Designing a minibinder against a Streptosporangiales Tat pathway protein

The binder covers a patch of beta sheet on the target, a Tat pathway signal sequence domain protein from Streptosporangiales. The patch includes the target's last strand, its neighbors and nearby loops, a surface rich in arginine and tyrosine. Every structure here is a prediction, and every outcome is inferred from those predictions rather than measured.

Target sequence: MIKSLAGTVLVAAAATSLVAAPANASTAASTSVAATASKAAITARPQLIRTNASFGRCRNTCRVEVRIRNVSRKNLFDVKLNVRLTVNGRRAGTCYDYVGGIRARKVRHASCTVRTSTLNRLYNRYLDGYTGFRYRANTSVAYRYYR

Starting binder, 70 residues: NLAFGFAGNGNELYMEFDLDLNSEEVEILAERLGMTVEEVVKFAKEDPDEAFDKFQKVYMQIAEELEEAQ

A model of the two together, with the target as the first chain:
């Protein structure tokens, strides 16, 4: 069995008091001690893929694009992308893309568009001058393979 | 052996399972799902498609909790 250091990160114990985030770094994307396991486990690299996410057009709908590189000698199958979008710290919706297979050492591009009434309202509030429009996406690429 | 993997942007949070081996990842899944480790392993072997989807949901919940704790 191939074990990943990320498994340690998923500890559900309520008594996680260890602070892993660097004190002098920006906290915009950092995790806090109150909710989670150590930062070392959070920064563990995936063993078989590397991903790079970016935004397309993001207004009253929001496109998210992910480049998925299979850095392994194994063929991956059932590769799929799930995206959760937040705007101004609020959940704005999700989207999904079924990618399929990525052969050893190949690259695939995935994308999906969040199209929700929540996102539309947040964008209209921005247009009316009530709020900013700070958007962020969390992506999850899932894959299967045979050892 | 069939294995699953998950990766996220920015944090590269990931989880890999070997259905034939016990690991801390399976214990975390078991707790989150309200199941024993043996039940999780059996679930993944008997219905790998549903297990794959359900495990990804748990993974995304954990990733969300990490970010909301900021």
């Amino acid at each position: 069995m191939i074990k990943s250091l990320a498994g340690t990160v998923l500890v559900a114990a309520a008594a996680t008091s260890l602070v892993a985030a660097p004190a002098n770094a920006s906290t915009a994307a950092s995790t806090s001690v109150a909710a989670t396991a150590s930062k070392a486990a959070i920064t563990a690299r995936p063993q078989l893929i590397r991903t790079n996410a970016s935004f397309g057009r993001c207004r009253n709908t929001c496109r998210v694009e992910v480049r998925i590189r299979n850095v392994s000698r194994k063929n991956l199958f059932d590769v799929k992308l799930n995206v959760r979008l937040t705007v101004n710290g609020r959940r704005a919706g999700t989207c999904y893309d079924y990618v399929g297979g990525i052969r050893a050492r190949k690259v695939r591009h995935a994308s999906c568009t969040v199209r929700t009434s929540t996102l539309n309202r947040l964008y209209n509030r921005y247009l009316d001058g009530y709020t900013g429009f700070r958007y962020r996406a969390n992506t999850s690429v899932a894959y299967r393979y045979y050892r | 052996n069939l294995a699953f993997g998950f990766a996220g942007n920015g944090n590269e949070l990931y989880m890999e399972f070997d259905l034939d081996l016990n690991s801390e990842e399976v214990e975390i899944l078991a707790e989150r799902l309200g199941m024993t480790v043996e039940e999780v392993v059996k679930f993944a072997k008997e219905d790998p498609d549903e297990a794959f989807d359900k495990f990804q949901k748990v993974y995304m919940q954990i990733a969300e909790e990490l970010e909301e704790a900021q």

The binder's first strand pairs with the target's last strand, while its third helix lies across the sheet. Each mutant is made from the incumbent, the best design so far, and compared with it. All mutations are in the binder, and target residues are identified as such.

What happens with Phe6 to Met and Phe52 to His? The result is a large predicted loss. Phe6, in the first strand, touches target Ala142, while Phe52, in the third helix, covers target Lys80, Ala142, Tyr143 and Arg144. The mutant cannot be placed reliably. A more polar ring may suit this patch poorly, but either mutation could be responsible.

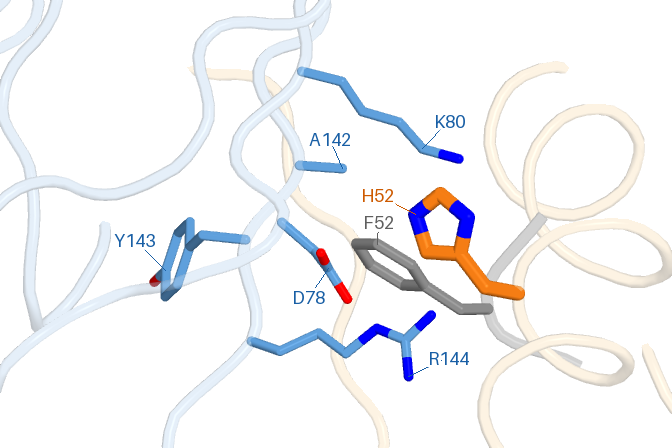
Phe52 to His on the earlier pose, with the old side chain gray, the new one orange, and target residues including Lys80, Ala142 and Arg144 blue. These views use one predicted model apiece and draw its polar contacts as dashes; the discussion ignores those that don't recur across predictions.

How does Asp49 to Gly fare? It is predicted to be strongly deleterious. Asp49, early in the third helix, forms a salt bridge with target Arg144, despite the like charge of target Asp78 nearby. Glycine cannot form that bridge and may loosen the helix, which could explain why no dependable pose emerges.

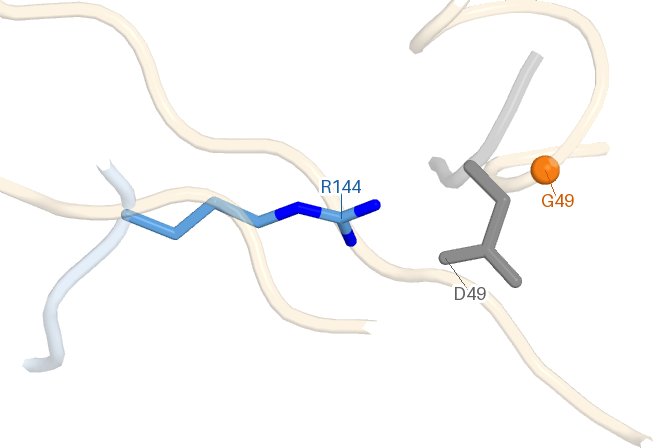
Asp49 to Gly on the earlier pose, beside target Arg144.

What about Glu16 to Ala with Glu31 to Ala? Together they give a predicted loss. Glu16, in the second strand, only grazes target Tyr145, and Glu31, in the first helix, has no consistent partner. Such sparse contacts do not explain why the mutant's placement becomes uncertain.

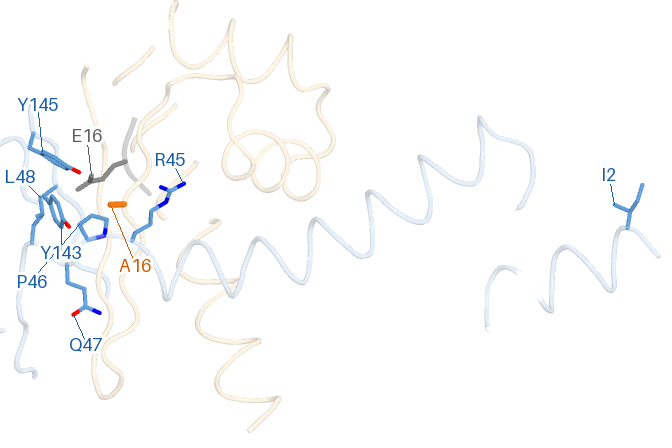
Glu16 to Ala near target Arg45, Tyr143 and Tyr145.

What does Phe6 to Trp do? It brings a large predicted loss. Phenylalanine rests against target Ala142, whereas the tryptophan mutant has no convincing pose. The larger ring may not fit beside the paired strands.

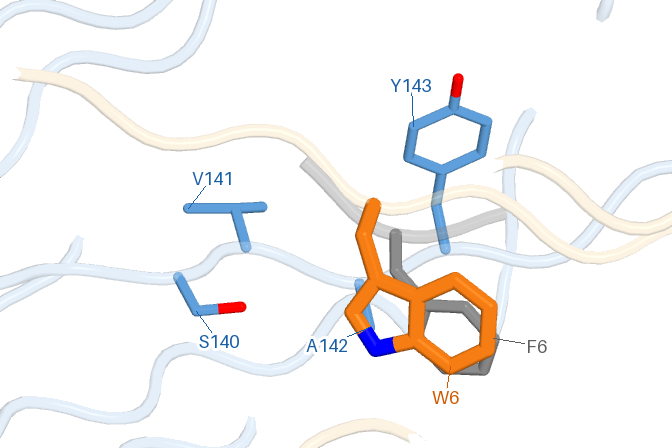
Phe6 to Trp beside target Ser140 through Tyr143.

How do Leu2 to Ala and Ala7 to Met work together? The pair is predicted to be highly deleterious. At one end of the first strand, Leu2 nestles against target Phe77, Arg144 and Tyr146. At the other, Ala7 touches target Ile49 and pairs with the backbone of target Val141. With the new pose unresolved, lost packing and added crowding are both plausible causes.

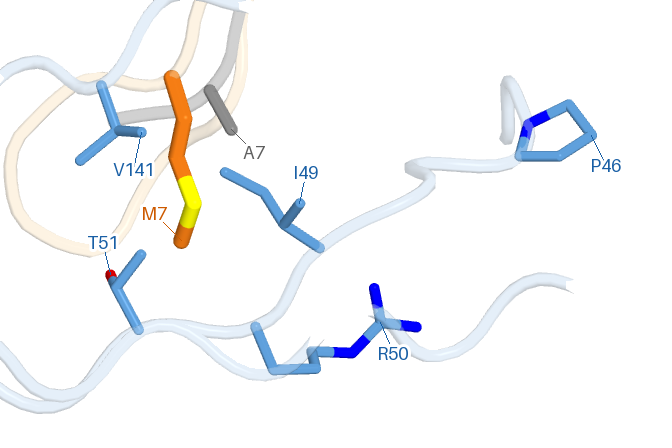
Ala7 to Met near target Ile49, Thr51 and Val141.

And Gly5 to Asn? A large predicted loss follows. Gly5 sits midway along the first strand, sharing a backbone hydrogen bond with target Tyr143. The mutant finds no reliable position, perhaps because asparagine is too bulky or polar for this spot.

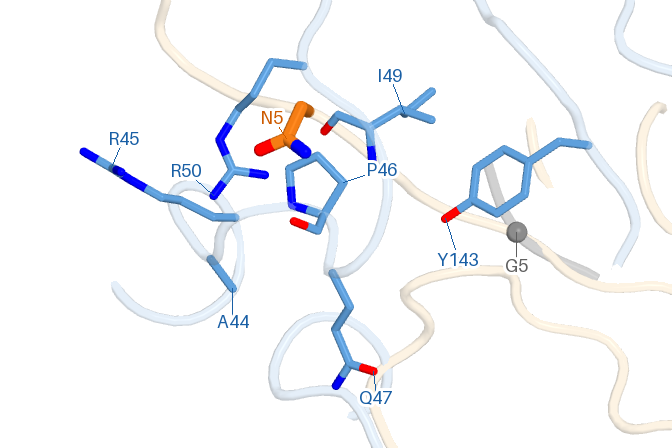
Gly5 to Asn on the earlier pose, near target Gln47, Ile49 and Tyr143.

What comes of Phe4 to Leu with Leu66 to Phe? The predicted loss is large. Phe4, in the first strand, lies against target Arg144, while Leu66, late in the third helix, brushes target Thr31, Thr36 and Ala37. Removing a ring from beside arginine may be costly, but the new pose is uncertain and neither mutation is tested alone.

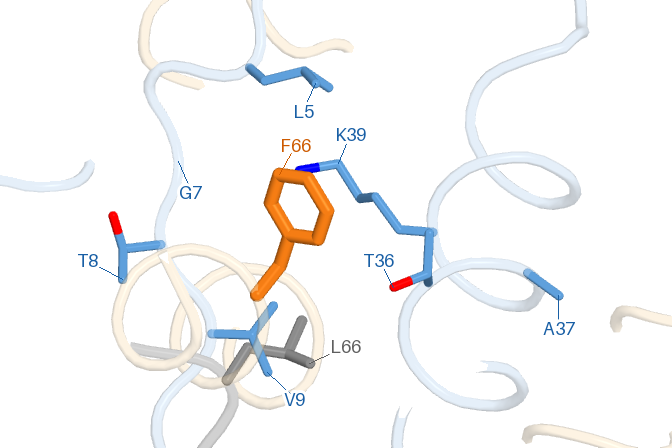
Leu66 to Phe near target Thr36, Ala37 and Lys39.

What is the effect of Ile28 to Ala and Gln70 to His? They are predicted to be deleterious. Ile28, in the first helix, makes no lasting target contact, and the terminal Gln70 skims target Thr31 and Ser32. The mutant cannot be positioned with confidence, for reasons these contacts do not reveal.

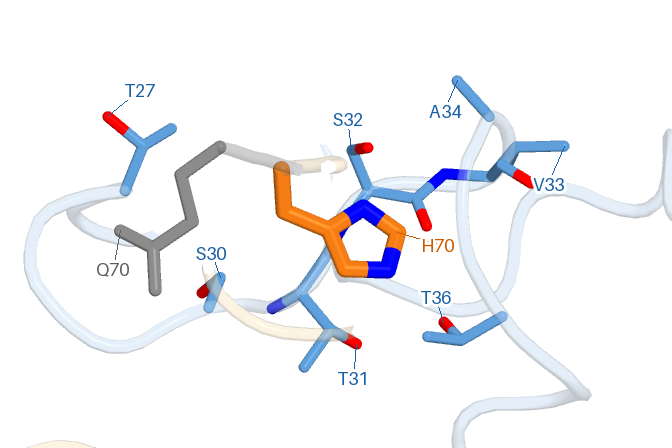
Gln70 to His on the earlier pose, near target Thr31 and Ser32.

How does Ala3 to Ile compare? It yields a predicted gain and becomes the incumbent. Both residues pair with the backbone of target Tyr145 and lie against target Tyr145 and Arg147, though the pose shifts. Isoleucine favors strands and offers more nonpolar surface, so it may steady the first strand and fill this site better.

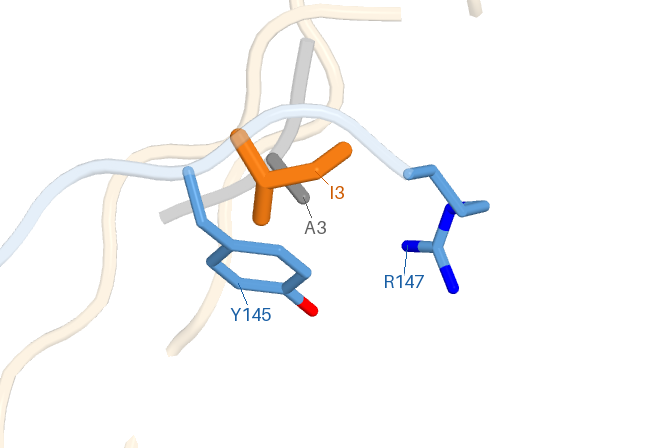
Ala3 to Ile beside target Tyr145 and Arg147.

What happens with Gln56 to Trp? On this incumbent, it is predicted to be strongly deleterious. Gln56, in the third helix, hydrogen bonds to target Asn82 and Ser140 and touches target Ala142. The mutant lacks a trustworthy pose, suggesting that in this setting the ring does not make up for those bonds.

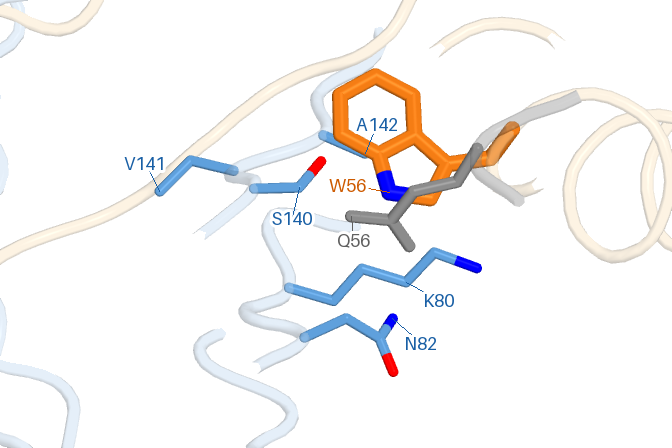
Gln56 to Trp on the earlier pose, near target Asn82, Ser140 and Ala142.

What about Asn1 to Asp with Arg32 to Tyr? The pair is predicted to be beneficial, and both are carried forward. Asp1 keeps the backbone hydrogen bond to target Arg147 and adds packing and a salt bridge there. Tyr32, in the first helix, meets target Val33, where arginine had no steady partner. The pose also shifts, bringing binder Asn9 to target Ala53, so the credit cannot be divided.

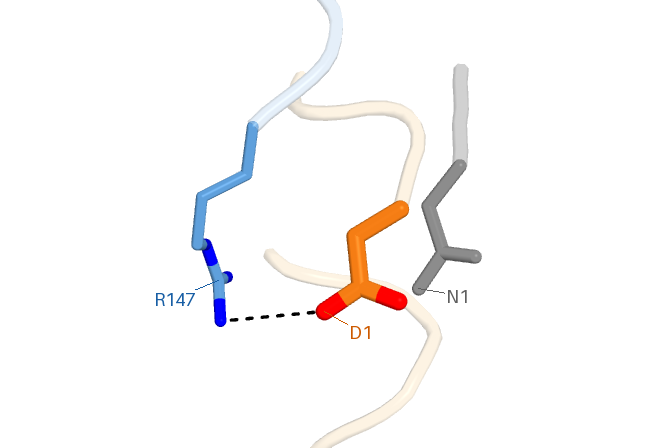
Asn1 to Asp beside target Arg147.

How do Pro48 to Lys and Leu66 to Pro fare? They produce a predicted loss. Either residue at binder position 48 only grazes target Arg144, but Pro66 gives up leucine's packing against target Ala34 and Ser38. The binder moves, and its Glu67 loses a salt bridge to target Arg136. Proline late in the third helix may distort it.

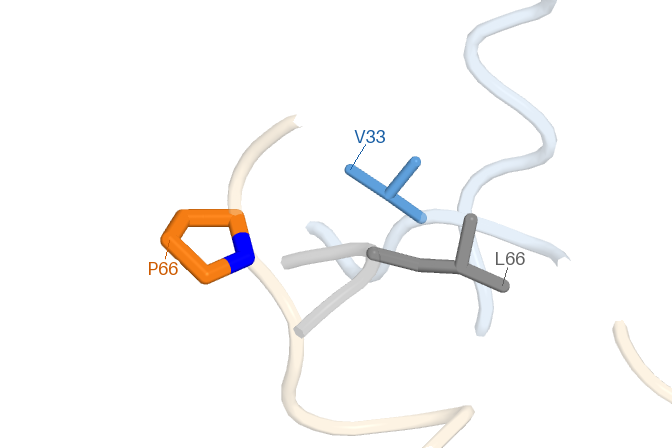
Leu66 to Pro near target Val33, with the old binder laid onto the new pose.

What does Tyr14 to Phe change? It is predicted to be deleterious. Tyr14, in the second strand, hydrogen bonds to target Tyr143 and the backbone of target Leu48. Phenylalanine, lacking the hydroxyl, loses those bonds and lies against target Leu10, Val11 and Gln47. The binder's neighboring loop also loses bonds to target Thr51 and Ala53, so the rearrangement may matter as much as the hydroxyl.

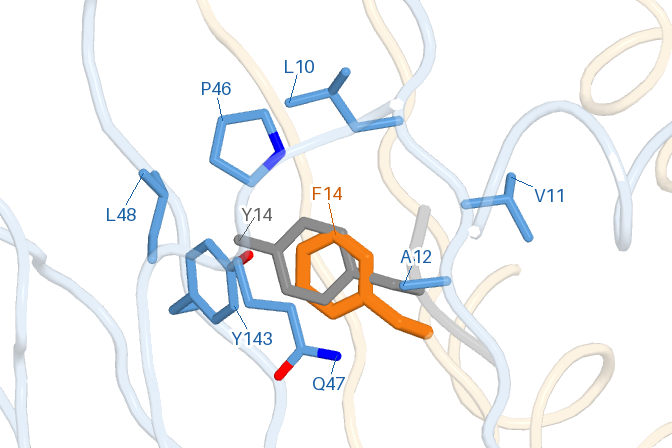
Tyr14 to Phe among target Leu10, Val11, Gln47, Leu48 and Tyr143.

And Glu65 to Leu with Leu66 to Asn? The outcome is a large predicted loss. Binder position 65 makes no steady target contact either way, while Asn66 leaves target Ala34 and Ser38 and merely brushes target Val9. In the altered pose, binder Asn11 loses hydrogen bonds to target Gln47 and Ile49. Weaker packing at the helix end may contribute.

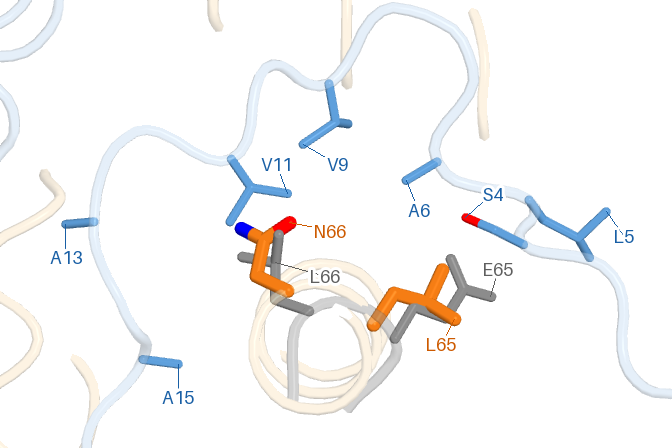
Leu66 to Asn and Glu65 to Leu near target Leu5, Val9 and Val11.

What follows from Glu25 to Ala? A predicted loss results. Glu25, in the first helix, forms a salt bridge with target Arg45, and alanine makes no lasting contact. The missing charge is a likely cause, although the binder also shifts and loses loop bonds to target Thr51 and Ala53.

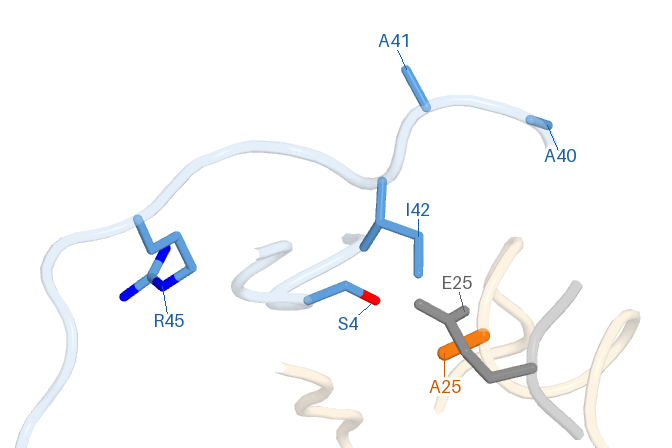
Glu25 to Ala near target Ile42 and Arg45.

How do Leu2 to Phe and Glu31 to Asp compare? They are predicted to be deleterious. Phe2 meets the same target residues as leucine, Phe77, Arg144 and Tyr146, while Asp31 loses a faint contact with target Val33. Binder Ile28 and Leu66 slip off target Ala37 and Ala34, respectively. The contacts point to no clear cause.

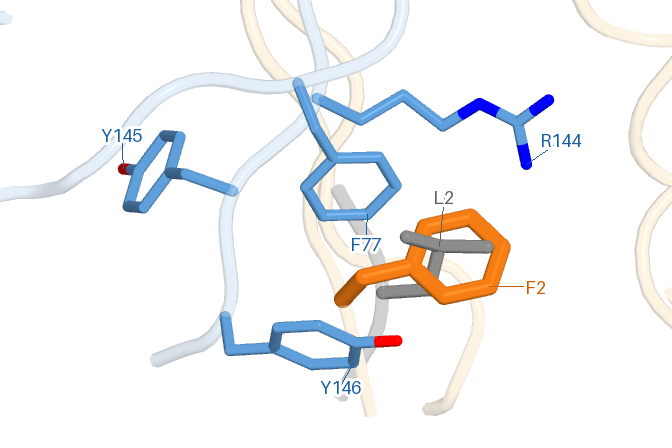
Leu2 to Phe beside target Phe77, Arg144 and Tyr146.

What does Gln56 to Trp do on the present incumbent? It gives a predicted gain and is kept. Tryptophan trades glutamine's hydrogen bonds to target Asn82 and Ser140 for packing across target Lys80, Asn82, Ser140, Val141 and Ala142. Binder Asn9 moves from target Ala53 to pair with the backbone of target Thr139. The same mutation gave a large predicted loss before Asp1 and Tyr32 arrived, so that pair may favor a pose that accommodates the ring.

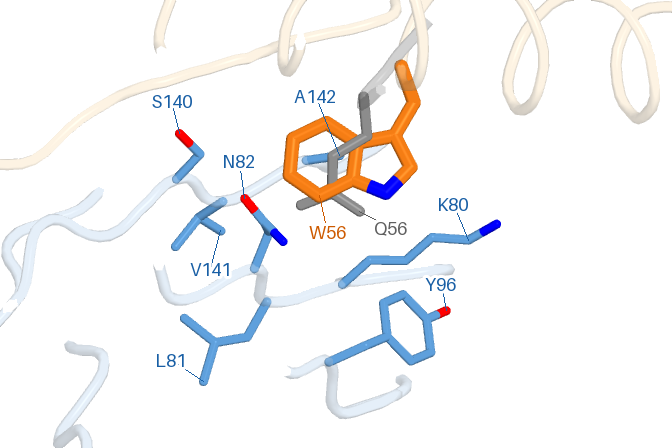
Gln56 to Trp among target Lys80, Asn82, Ser140, Val141 and Ala142.

What about Tyr14 to Pro? It is predicted to be roughly neutral, and the incumbent stays. Tyr14 now only lies against target Arg45 and Gln47, as proline does, which may explain why losing the hydroxyl matters little here. Elsewhere, binder Trp56 gains contacts while binder Tyr59 and Glu67 lose some.

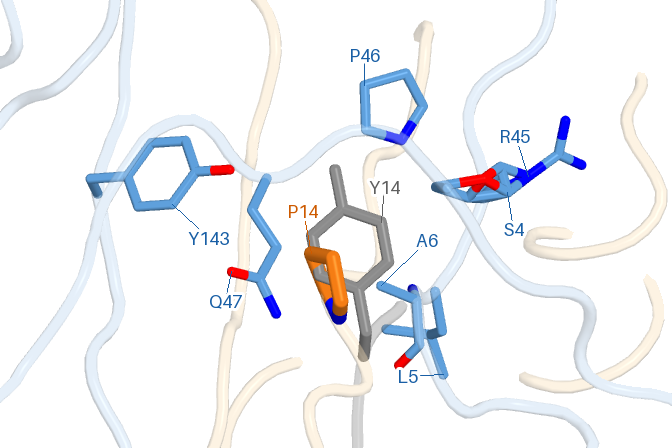
Tyr14 to Pro near target Arg45, Gln47 and Tyr143.

What comes of Gly5 to Ala with Leu21 to Pro? The pair is predicted to be beneficial, and both are kept. Ala5 retains the backbone hydrogen bond to target Tyr143 and adds packing against it, so a methyl group may fit where asparagine did not. Neither loop residue at binder position 21 holds the target, though proline could stiffen the loop. Binder Glu16 gains packing with target Arg45, while binder Ala7 leaves target Ile49. Either mutation could account for the result.

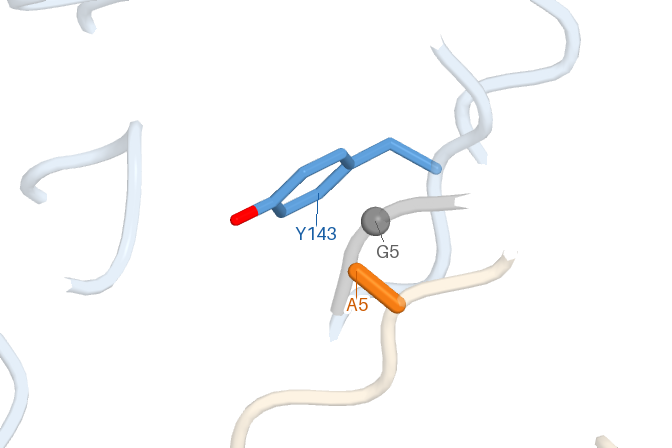
Gly5 to Ala beside target Tyr143.

This mutant is the best design overall, a large predicted gain over the start, with a confidently modelled interface. It carries Asn1 to Asp, Ala3 to Ile, Gly5 to Ala, Leu21 to Pro, Arg32 to Tyr and Gln56 to Trp.

Final sequence: DLIFAFAGNGNELYMEFDLDPNSEEVEILAEYLGMTVEEVVKFAKEDPDEAFDKFWKVYMQIAEELEEAQ

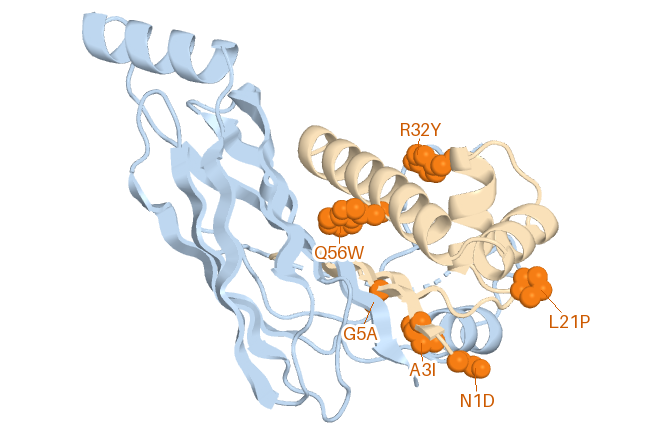
The final complex, with the target pale blue, the binder pale orange, and side chains that differ from the start as orange spheres.

What does this target want from a binder? The predictions favor a strand whose positions 1, 3, 5 and 7 pair with the backbone of target Arg147, Tyr145, Tyr143 and Val141. Along it, they favor branched, nonpolar Ile3 and a small residue at position 5. The best design also has acidic Asp1 and retains Leu2, Phe4 and Ala7, though these are tested only in double mutants. At binder position 6, phenylalanine is preferred to tryptophan.

Across the sheet, the predictions favor aromatic packing from binder Phe52 and, once Asp1 and Tyr32 are present, Trp56. Acidic side chains complement the basic surface: binder Asp49 meets target Arg144, and binder Glu16, Asp18, Asp53, Glu64, Glu67 and Glu68 also form salt bridges in the final model. The predictions argue against removing the charge of binder Asp49 or Glu25, crowding the middle of the paired strand and, less certainly, replacing Leu66 in the third helix.